# Mutational analysis of a minibinder against bacterial dihydrofolate reductase

The starting design is an 85-residue minibinder, modeled with its third and fourth helices against bacterial dihydrofolate reductase. All structures and binding effects here are computed, not measured, and may be mistaken.

Target: MPLSLIAAVSDNNCIGKKGRLPWHIPEDMQHFRDLTLGKPVLMGRKTWESIPDKFRPLPQRTNMVITRQADYPAPGGVERYAAIDEAIAAHPDEEIMIIGGADIYRQTIDRADRLYITHVHQIVDGDAFFPEINPQQWEPTERESRGNFEFVTYARI

Starting design: QNLFDLLDIDDYIEFMKYVKKEFPEYADKAEKILEKLYKEKEEKGGKGPPSEETKKEVYKLMSDMQLAAISALDKIEEIVKKKNQ

In silico complex, binder last:
């Protein structure tokens, strides 16, 4: 089963500023929900903590959190792993959706099979970035333009 | 495409009432948007879309909710499904 990254990324590879999205695109929120629903989602501790306590774990998805803190408190049903390899090994028959943040994207992109990227056609002065999508390694297989943004699915070449 | 493009003023009112009730951290912002929606309903009825300014305020509220907004999208889909039946 594929390992997939999902992200919305500006033209200058920005994914966030001070823990927040720098755009307001409701169709992208819908796209994220539709692609992740019913699948395990893998995130770093900072991304997990960015979800208000009342609204985490994300419903109808196995939430997996990467942290080296062995006693990190997590609700029942939430899976905690010290290493990404452990999380992947725990779900060998499922598409794992990596949802961030920047550090987790950097650690996983070279081993991923698919990228679900929303290209937001803005230049954004932010502080969190998606790794380079090398066109010699990644081929677009689906593209849906919405003018100011587009949804692109990439497969590894 | 954008589910919000399918909604009229009455639908936005229903959605903002839901946000106010279920997302207490955002209730004050939802209430301010409701006040604008009720004014627009009084002026032009509930069947047309809200102003572009009011729609942008709703989009900004959804963005402020971040990943919590994923739960609110279930309500938008419910509203759209009722209109199509």
């Amino acid at each position: 089963m594929p390992l997939s990254l999902i992200a919305a990324v500006s033209d200058n590879n920005c994914i966030g500023k001070k823990g927040r999205l720098p755009w307001h695109i409701p169709e992208d929120m819908q796209h994220f929900r539709d692609l992740t629903l019913g699948k395990p989602v893998l995130m770093g501790r900072k991304t997990w903590e960015s979800i208000p306590d009342k609204f985490r774990p994300l419903p109808q998805r196995t939430n997996m959190v990467i942290t080296r803190q062995a006693d990190y408190p997590a609700p029942g049903g939430v899976e905690r792993y010290a290493a990404i390899d452990e999380a992947i090994a725990a779900h060998p028959d499922e598409e794992i959706m990596i949802i961030g943040g920047a550090d987790i994207y950097r650690q996983t992109i070279d081993r991923a099979d698919r990228l679900y990227i929303t290209h937001v056609h803005q230049i954004v002065d932010g502080d969190a970035f998606f790794p380079e999508i090398n066109p010699q390694q990644w081929e677009p297989t689906e593209r849906e333009s919405r003018g100011n943004f587009e949804f692109v699915t990439y497969a590894r070449i | 495409q954008n589910l919000f493009d399918l909604l009229d003023i009455d639908d936005y009112i229903e959605f903002m009432k839901y946000v106010k009730k279920e997302f207490p951290e955002y209730a004050d912002k939802a209430e301010k948007i409701l006040e604008k929606l009720y004014k627009e309903k009084e002026e032009k009825g509930g069947k047309g879309p809200p102003s572009e300014e009011t729609k942008k305020e709703v989009y900004k509220l959804m963005s402020d909710m971040q990943l919590a907004a994923i739960s609110a999208l279930d309500k938008i889909e419910e509203i759209v499904k009722k209109k199509n039946q």

The binder's third helix lies along target Arg20, Trp23, His24, Pro26 and Met29. Its fourth helix covers target Met29, Gln30, Phe32, Arg33, Ile51 and Phe55. The N-terminal loop reaches target Pro26 and Gln30, and the end of the first helix approaches target Lys54. Each variant is made from, and compared with, the best design so far, called the template.

## 1. F23Y

The F23Y variant is predicted to bind the target better. Binder Phe23, in the loop after the first helix, rests against target Phe55, and tyrosine preserves that aromatic contact. The added hydroxyl has no evident partner, so the contacts do not explain the gain. F23Y enters the template.

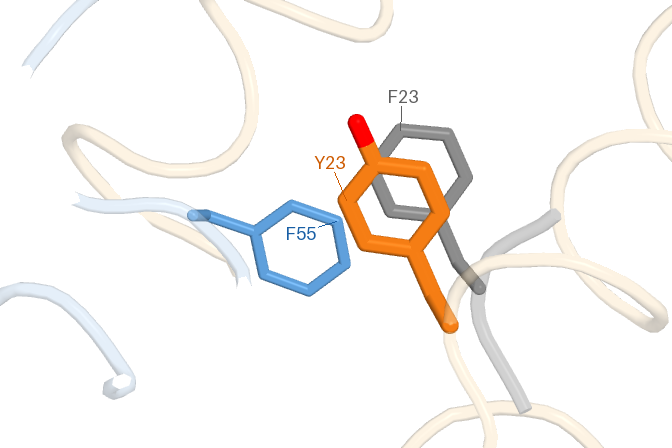
F23Y beside target Phe55, with the old side chain gray, the new one orange and target residues blue. Only one of the repeated predictions is pictured each time, with dashes for its possible hydrogen bonds; the text goes by what most predictions agree on, which may be fewer bonds.

## 2. Q1T

Q1T is predicted to leave an equally good binder. At the binder's N-terminus, glutamine and threonine both form a backbone hydrogen bond with target Gln30, which suggests that the side chain matters little. The template keeps Gln1.

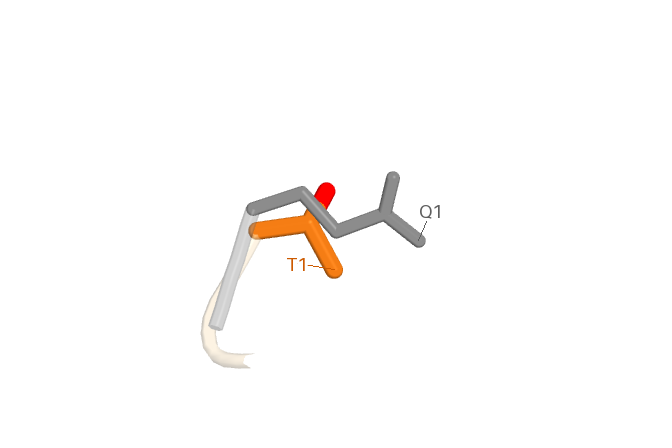
Q1T, with no target residue near enough to be drawn.

## 3. Y59N

When Y59N is modeled, it appears to impair binding. Binder Tyr59, in the third helix, lies against target Pro26, whereas the variant cannot be placed reliably. Aromatic rings pair well with proline, and small, polar asparagine presumably cannot supply that surface. Tyr59 stays.

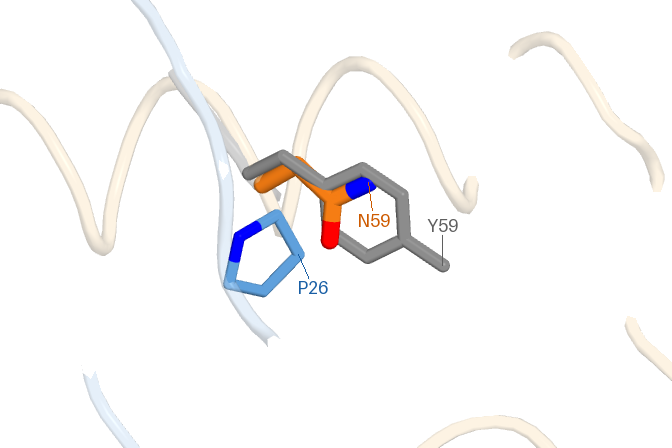
Y59N beside target Pro26.

## 4. P24Y

Judged against the template, the P24Y variant's predicted hold is far looser. Binder Pro24 only grazes target Lys54, yet tyrosine leaves the binding arrangement uncertain. So slight a contact does not explain the loss; proline may instead shape the loop that presents binder Tyr23. Pro24 is retained.

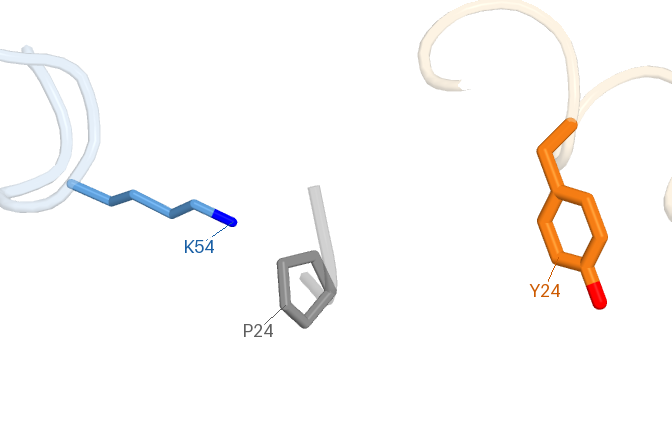
P24Y near target Lys54, with the variant laid onto the template's pose.

## 5. D74S

Against the template, D74S likely loses on computed binding. Binder Asp74, in the fourth helix, forms a salt bridge with target Arg33. Serine is shorter and uncharged, and the variant has no dependable placement, consistent with a need for that charge pair. The mutation is dropped.

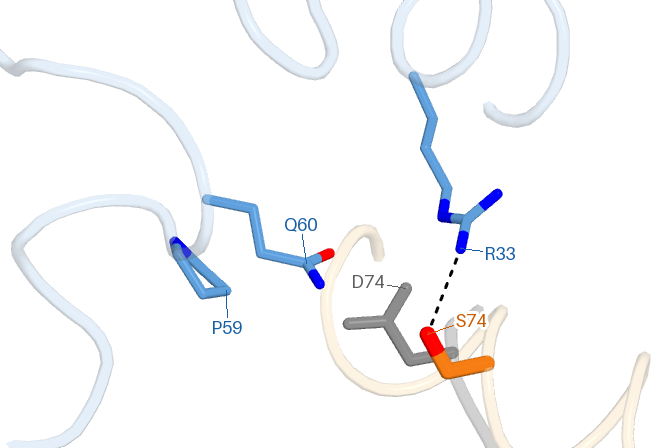
D74S with target Arg33, Pro59 and Gln60.

## 6. D74Q

Swapping in D74Q gives a binder that is expected to be weaker. Glutamine trades the salt bridge for glancing contact with target Arg33, Pro59 and Gln60, and binder Glu77 lies near the like-charged target Asp34. Both neutral replacements fall short, suggesting that negative charge matters more than reach. Asp74 stays.

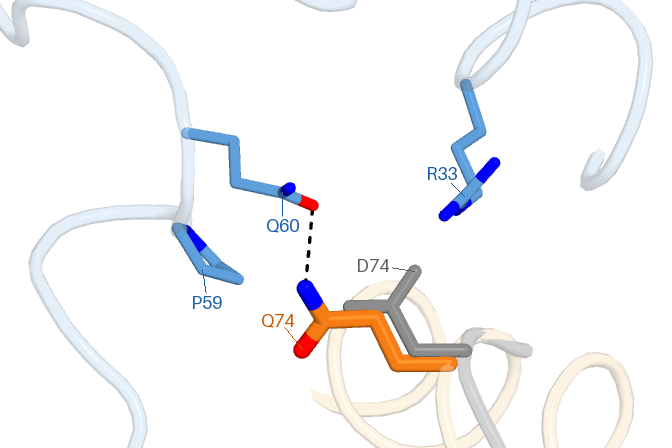
D74Q with target Arg33, Pro59 and Gln60.

## 7. Y23V

The Y23V variant is predicted to bind the target less well. Valine still meets target Phe55, but the surroundings shift. Binder Glu22 exchanges its backbone hydrogen bond to target Lys54 for packing, while binder Glu25 and Ile70 gain contact with target Pro52 and Met29, respectively. These additions apparently do not make up for the lost ring and hydrogen bond, and Tyr23 remains.

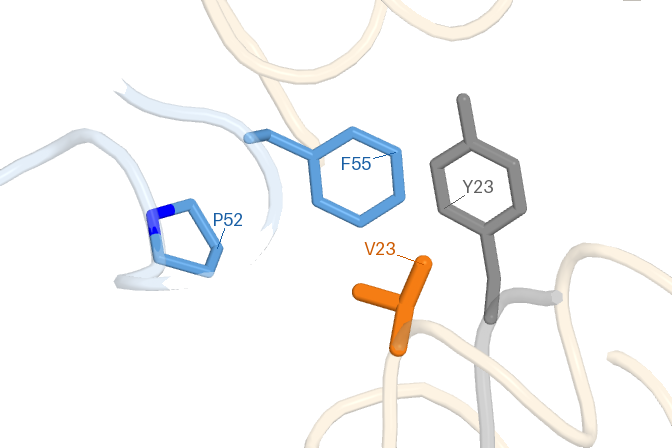
Y23V with target Pro52 and Phe55.

## 8. Y23R

Y23R leaves a much weaker binder in the prediction. Tyrosine's contact with target Phe55 gives way to an unresolved binding arrangement. Arginine can stack on rings, but the series at this position suggests a preference for an uncharged aromatic side chain. The template is unchanged.

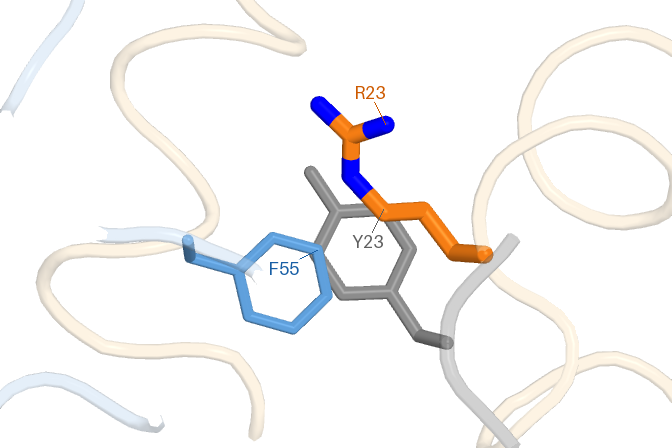
Y23R beside target Phe55.

## 9. K60P

Modeling K60P indicates severely impaired binding. Binder Lys60 lies against target His24, and the proline variant has no trustworthy position on the target. Proline lacks both lysine's reach and a backbone amide hydrogen, so it probably distorts the third helix as well as removing the contact. Lys60 is kept.

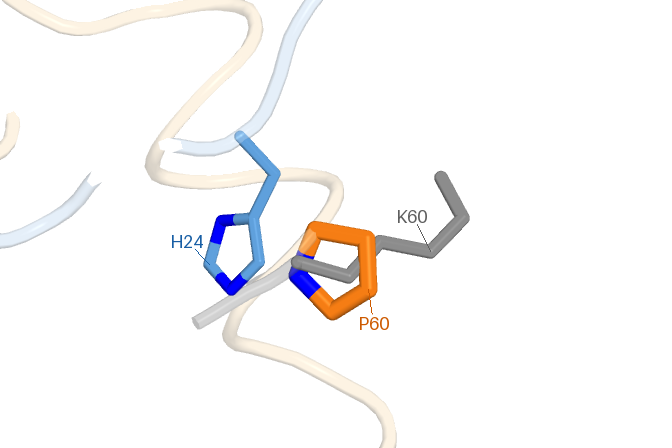
K60P beside target His24.

## 10. S63W

Relative to the template, the S63W variant's computed grip is far looser. Binder Ser63, in the third helix, nestles against target His24 and hydrogen-bonds to it and to the backbone of target Trp23. With tryptophan, no credible complex emerges, probably because the bulky ring crowds this close polar site. Ser63 stays.

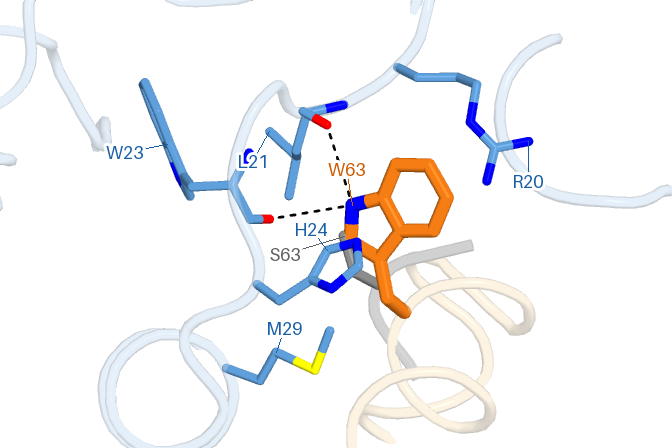
S63W among target Arg20, Leu21, Trp23, His24 and Met29.

## 11. N2L

Against the template, N2L wins on predicted binding by a wide margin. Binder Asn2, in the N-terminal loop, only skims target Pro26, Glu27 and Gln30, whereas leucine packs against each of them. Binder Ser71 also gains contact with target Phe55. Leucine plausibly covers the proline ring and the nonpolar stems of its polar neighbors. N2L joins F23Y in the template.

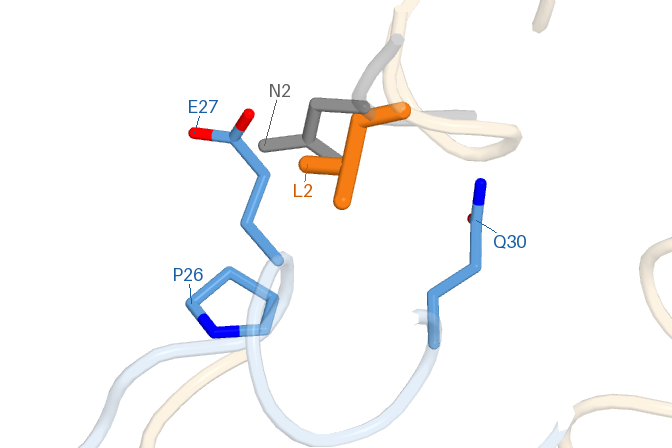
N2L with target Pro26, Glu27 and Gln30.

## 12. L73P

With L73P swapped in, the binder is predicted to end up much weaker. Binder Leu73 rests on target Met29 and Arg33, and the variant cannot be positioned with confidence. Proline probably both shrinks this contact and kinks the fourth helix. It is not adopted.

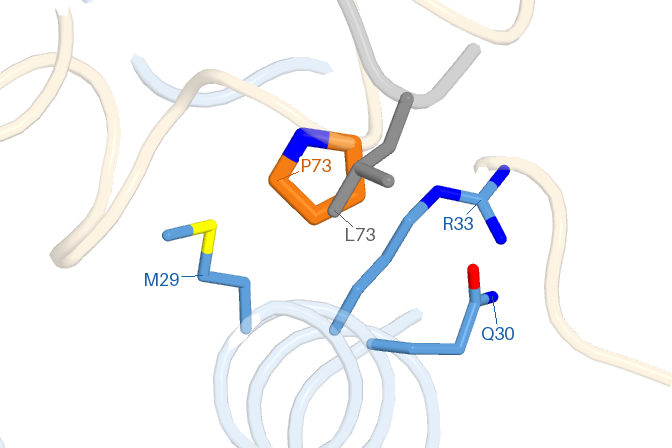
L73P with target Met29, Gln30 and Arg33.

## 13. S71V

The S71V variant is expected to bind about as well as the template. Valine, in the fourth helix, keeps serine's contact with target Phe55 and adds target Pro59. However, binder Ala68 loses target Pro52 and binder Ile70 loses target Leu58, so the changes may cancel. Ser71 remains.

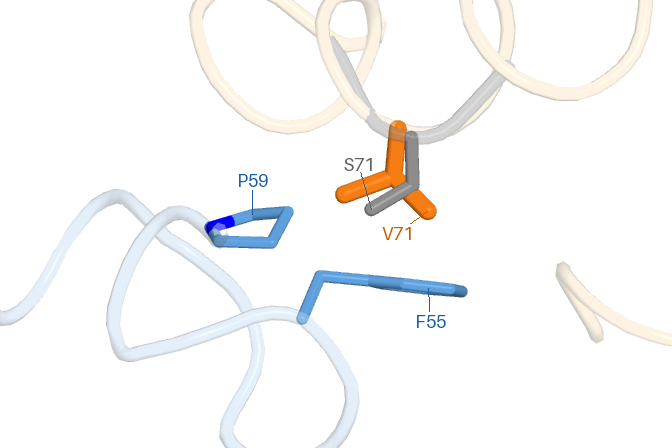
S71V with target Phe55 and Pro59.

## 14. L73D

L73D is expected to leave a far weaker binder. Leucine's packing on target Met29 and Arg33 gives way to an uncertain placement. Although aspartate could in principle pair with the arginine, a short, charged side chain seems ill suited to covering the methionine. The mutation is discarded.

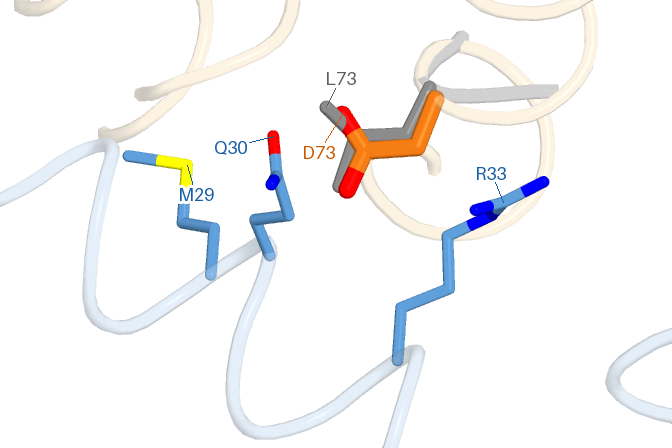
L73D with target Met29, Gln30 and Arg33, the variant laid onto the template's pose.

## 15. L73W

In the model, L73W appears to enhance binding. Tryptophan retains target Met29 and Arg33 and extends to Pro26 and Gln30, although binder Phe4 loses target Pro26 and binder Ser71 loses target Phe55. Together with the proline and aspartate results, this suggests that the site rewards a broad, largely nonpolar side chain that fits a helix. L73W enters the template.

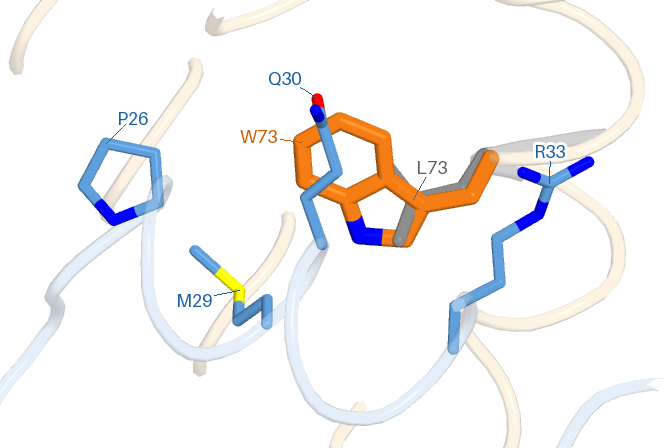
L73W with target Pro26, Met29, Gln30 and Arg33.

## 16. L2R

Compared with the template, the L2R variant's predicted hold is much looser. Binder Leu2 covers target Pro26, Glu27 and Gln30, but arginine yields no reliable arrangement despite the nearby acid. As with asparagine, a polar side chain seems a poor substitute for nonpolar packing here. Leu2 stays.

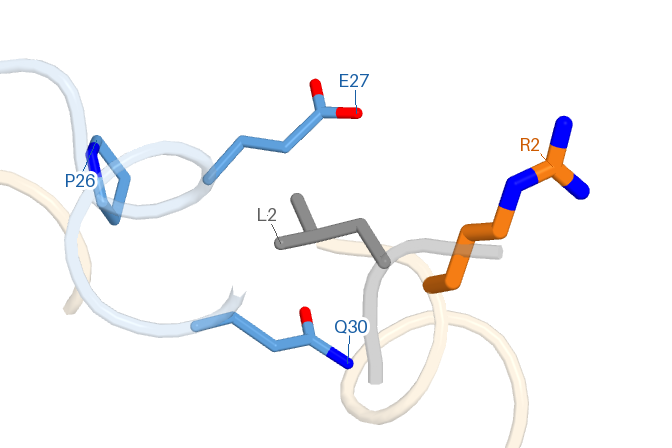
L2R with target Pro26, Glu27 and Gln30.

## Final design and target preferences

The best design is N2L/F23Y/L73W. It has a confidently modeled interface and is predicted to bind far better than the starting design.

Final design: QLLFDLLDIDDYIEFMKYVKKEYPEYADKAEKILEKLYKEKEEKGGKGPPSEETKKEVYKLMSDMQLAAISAWDKIEEIVKKKNQ

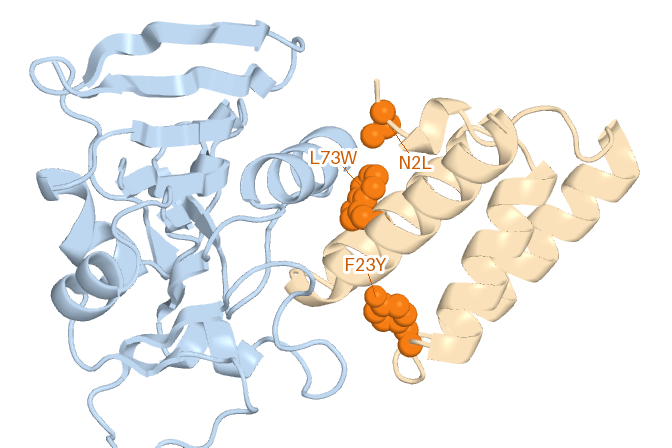
The final complex, with the target pale blue, the binder pale orange and the side chains at 2, 23 and 73 as orange spheres.

The predictions favor nonpolar coverage of the target helix running from Pro26 to Arg33, with leucine at binder position 2, tyrosine at 59 and tryptophan at 73. Target Phe55 favors an aromatic partner at binder position 23, with tyrosine the best of those tried. Binder Leu67 and Ile70 cover target Phe32 and its surroundings, although neither is varied here.

The favored polar contacts are an acid at binder position 74 for target Arg33, which also pairs with binder Glu77, and a small hydrogen-bonding residue at 63 for the backbone of target Trp23. Binder Pro24 and Lys60 are best retained, while positions 1 and 71 tolerate the modest changes tried.

The predictions disfavor proline at helical positions 60 and 73, bulky aromatics at 24 and 63, smaller side chains at 23 and 59, and neutral replacements at 74. They also disfavor charge at 2, 23 and 73, even where an opposite charge lies nearby on the target.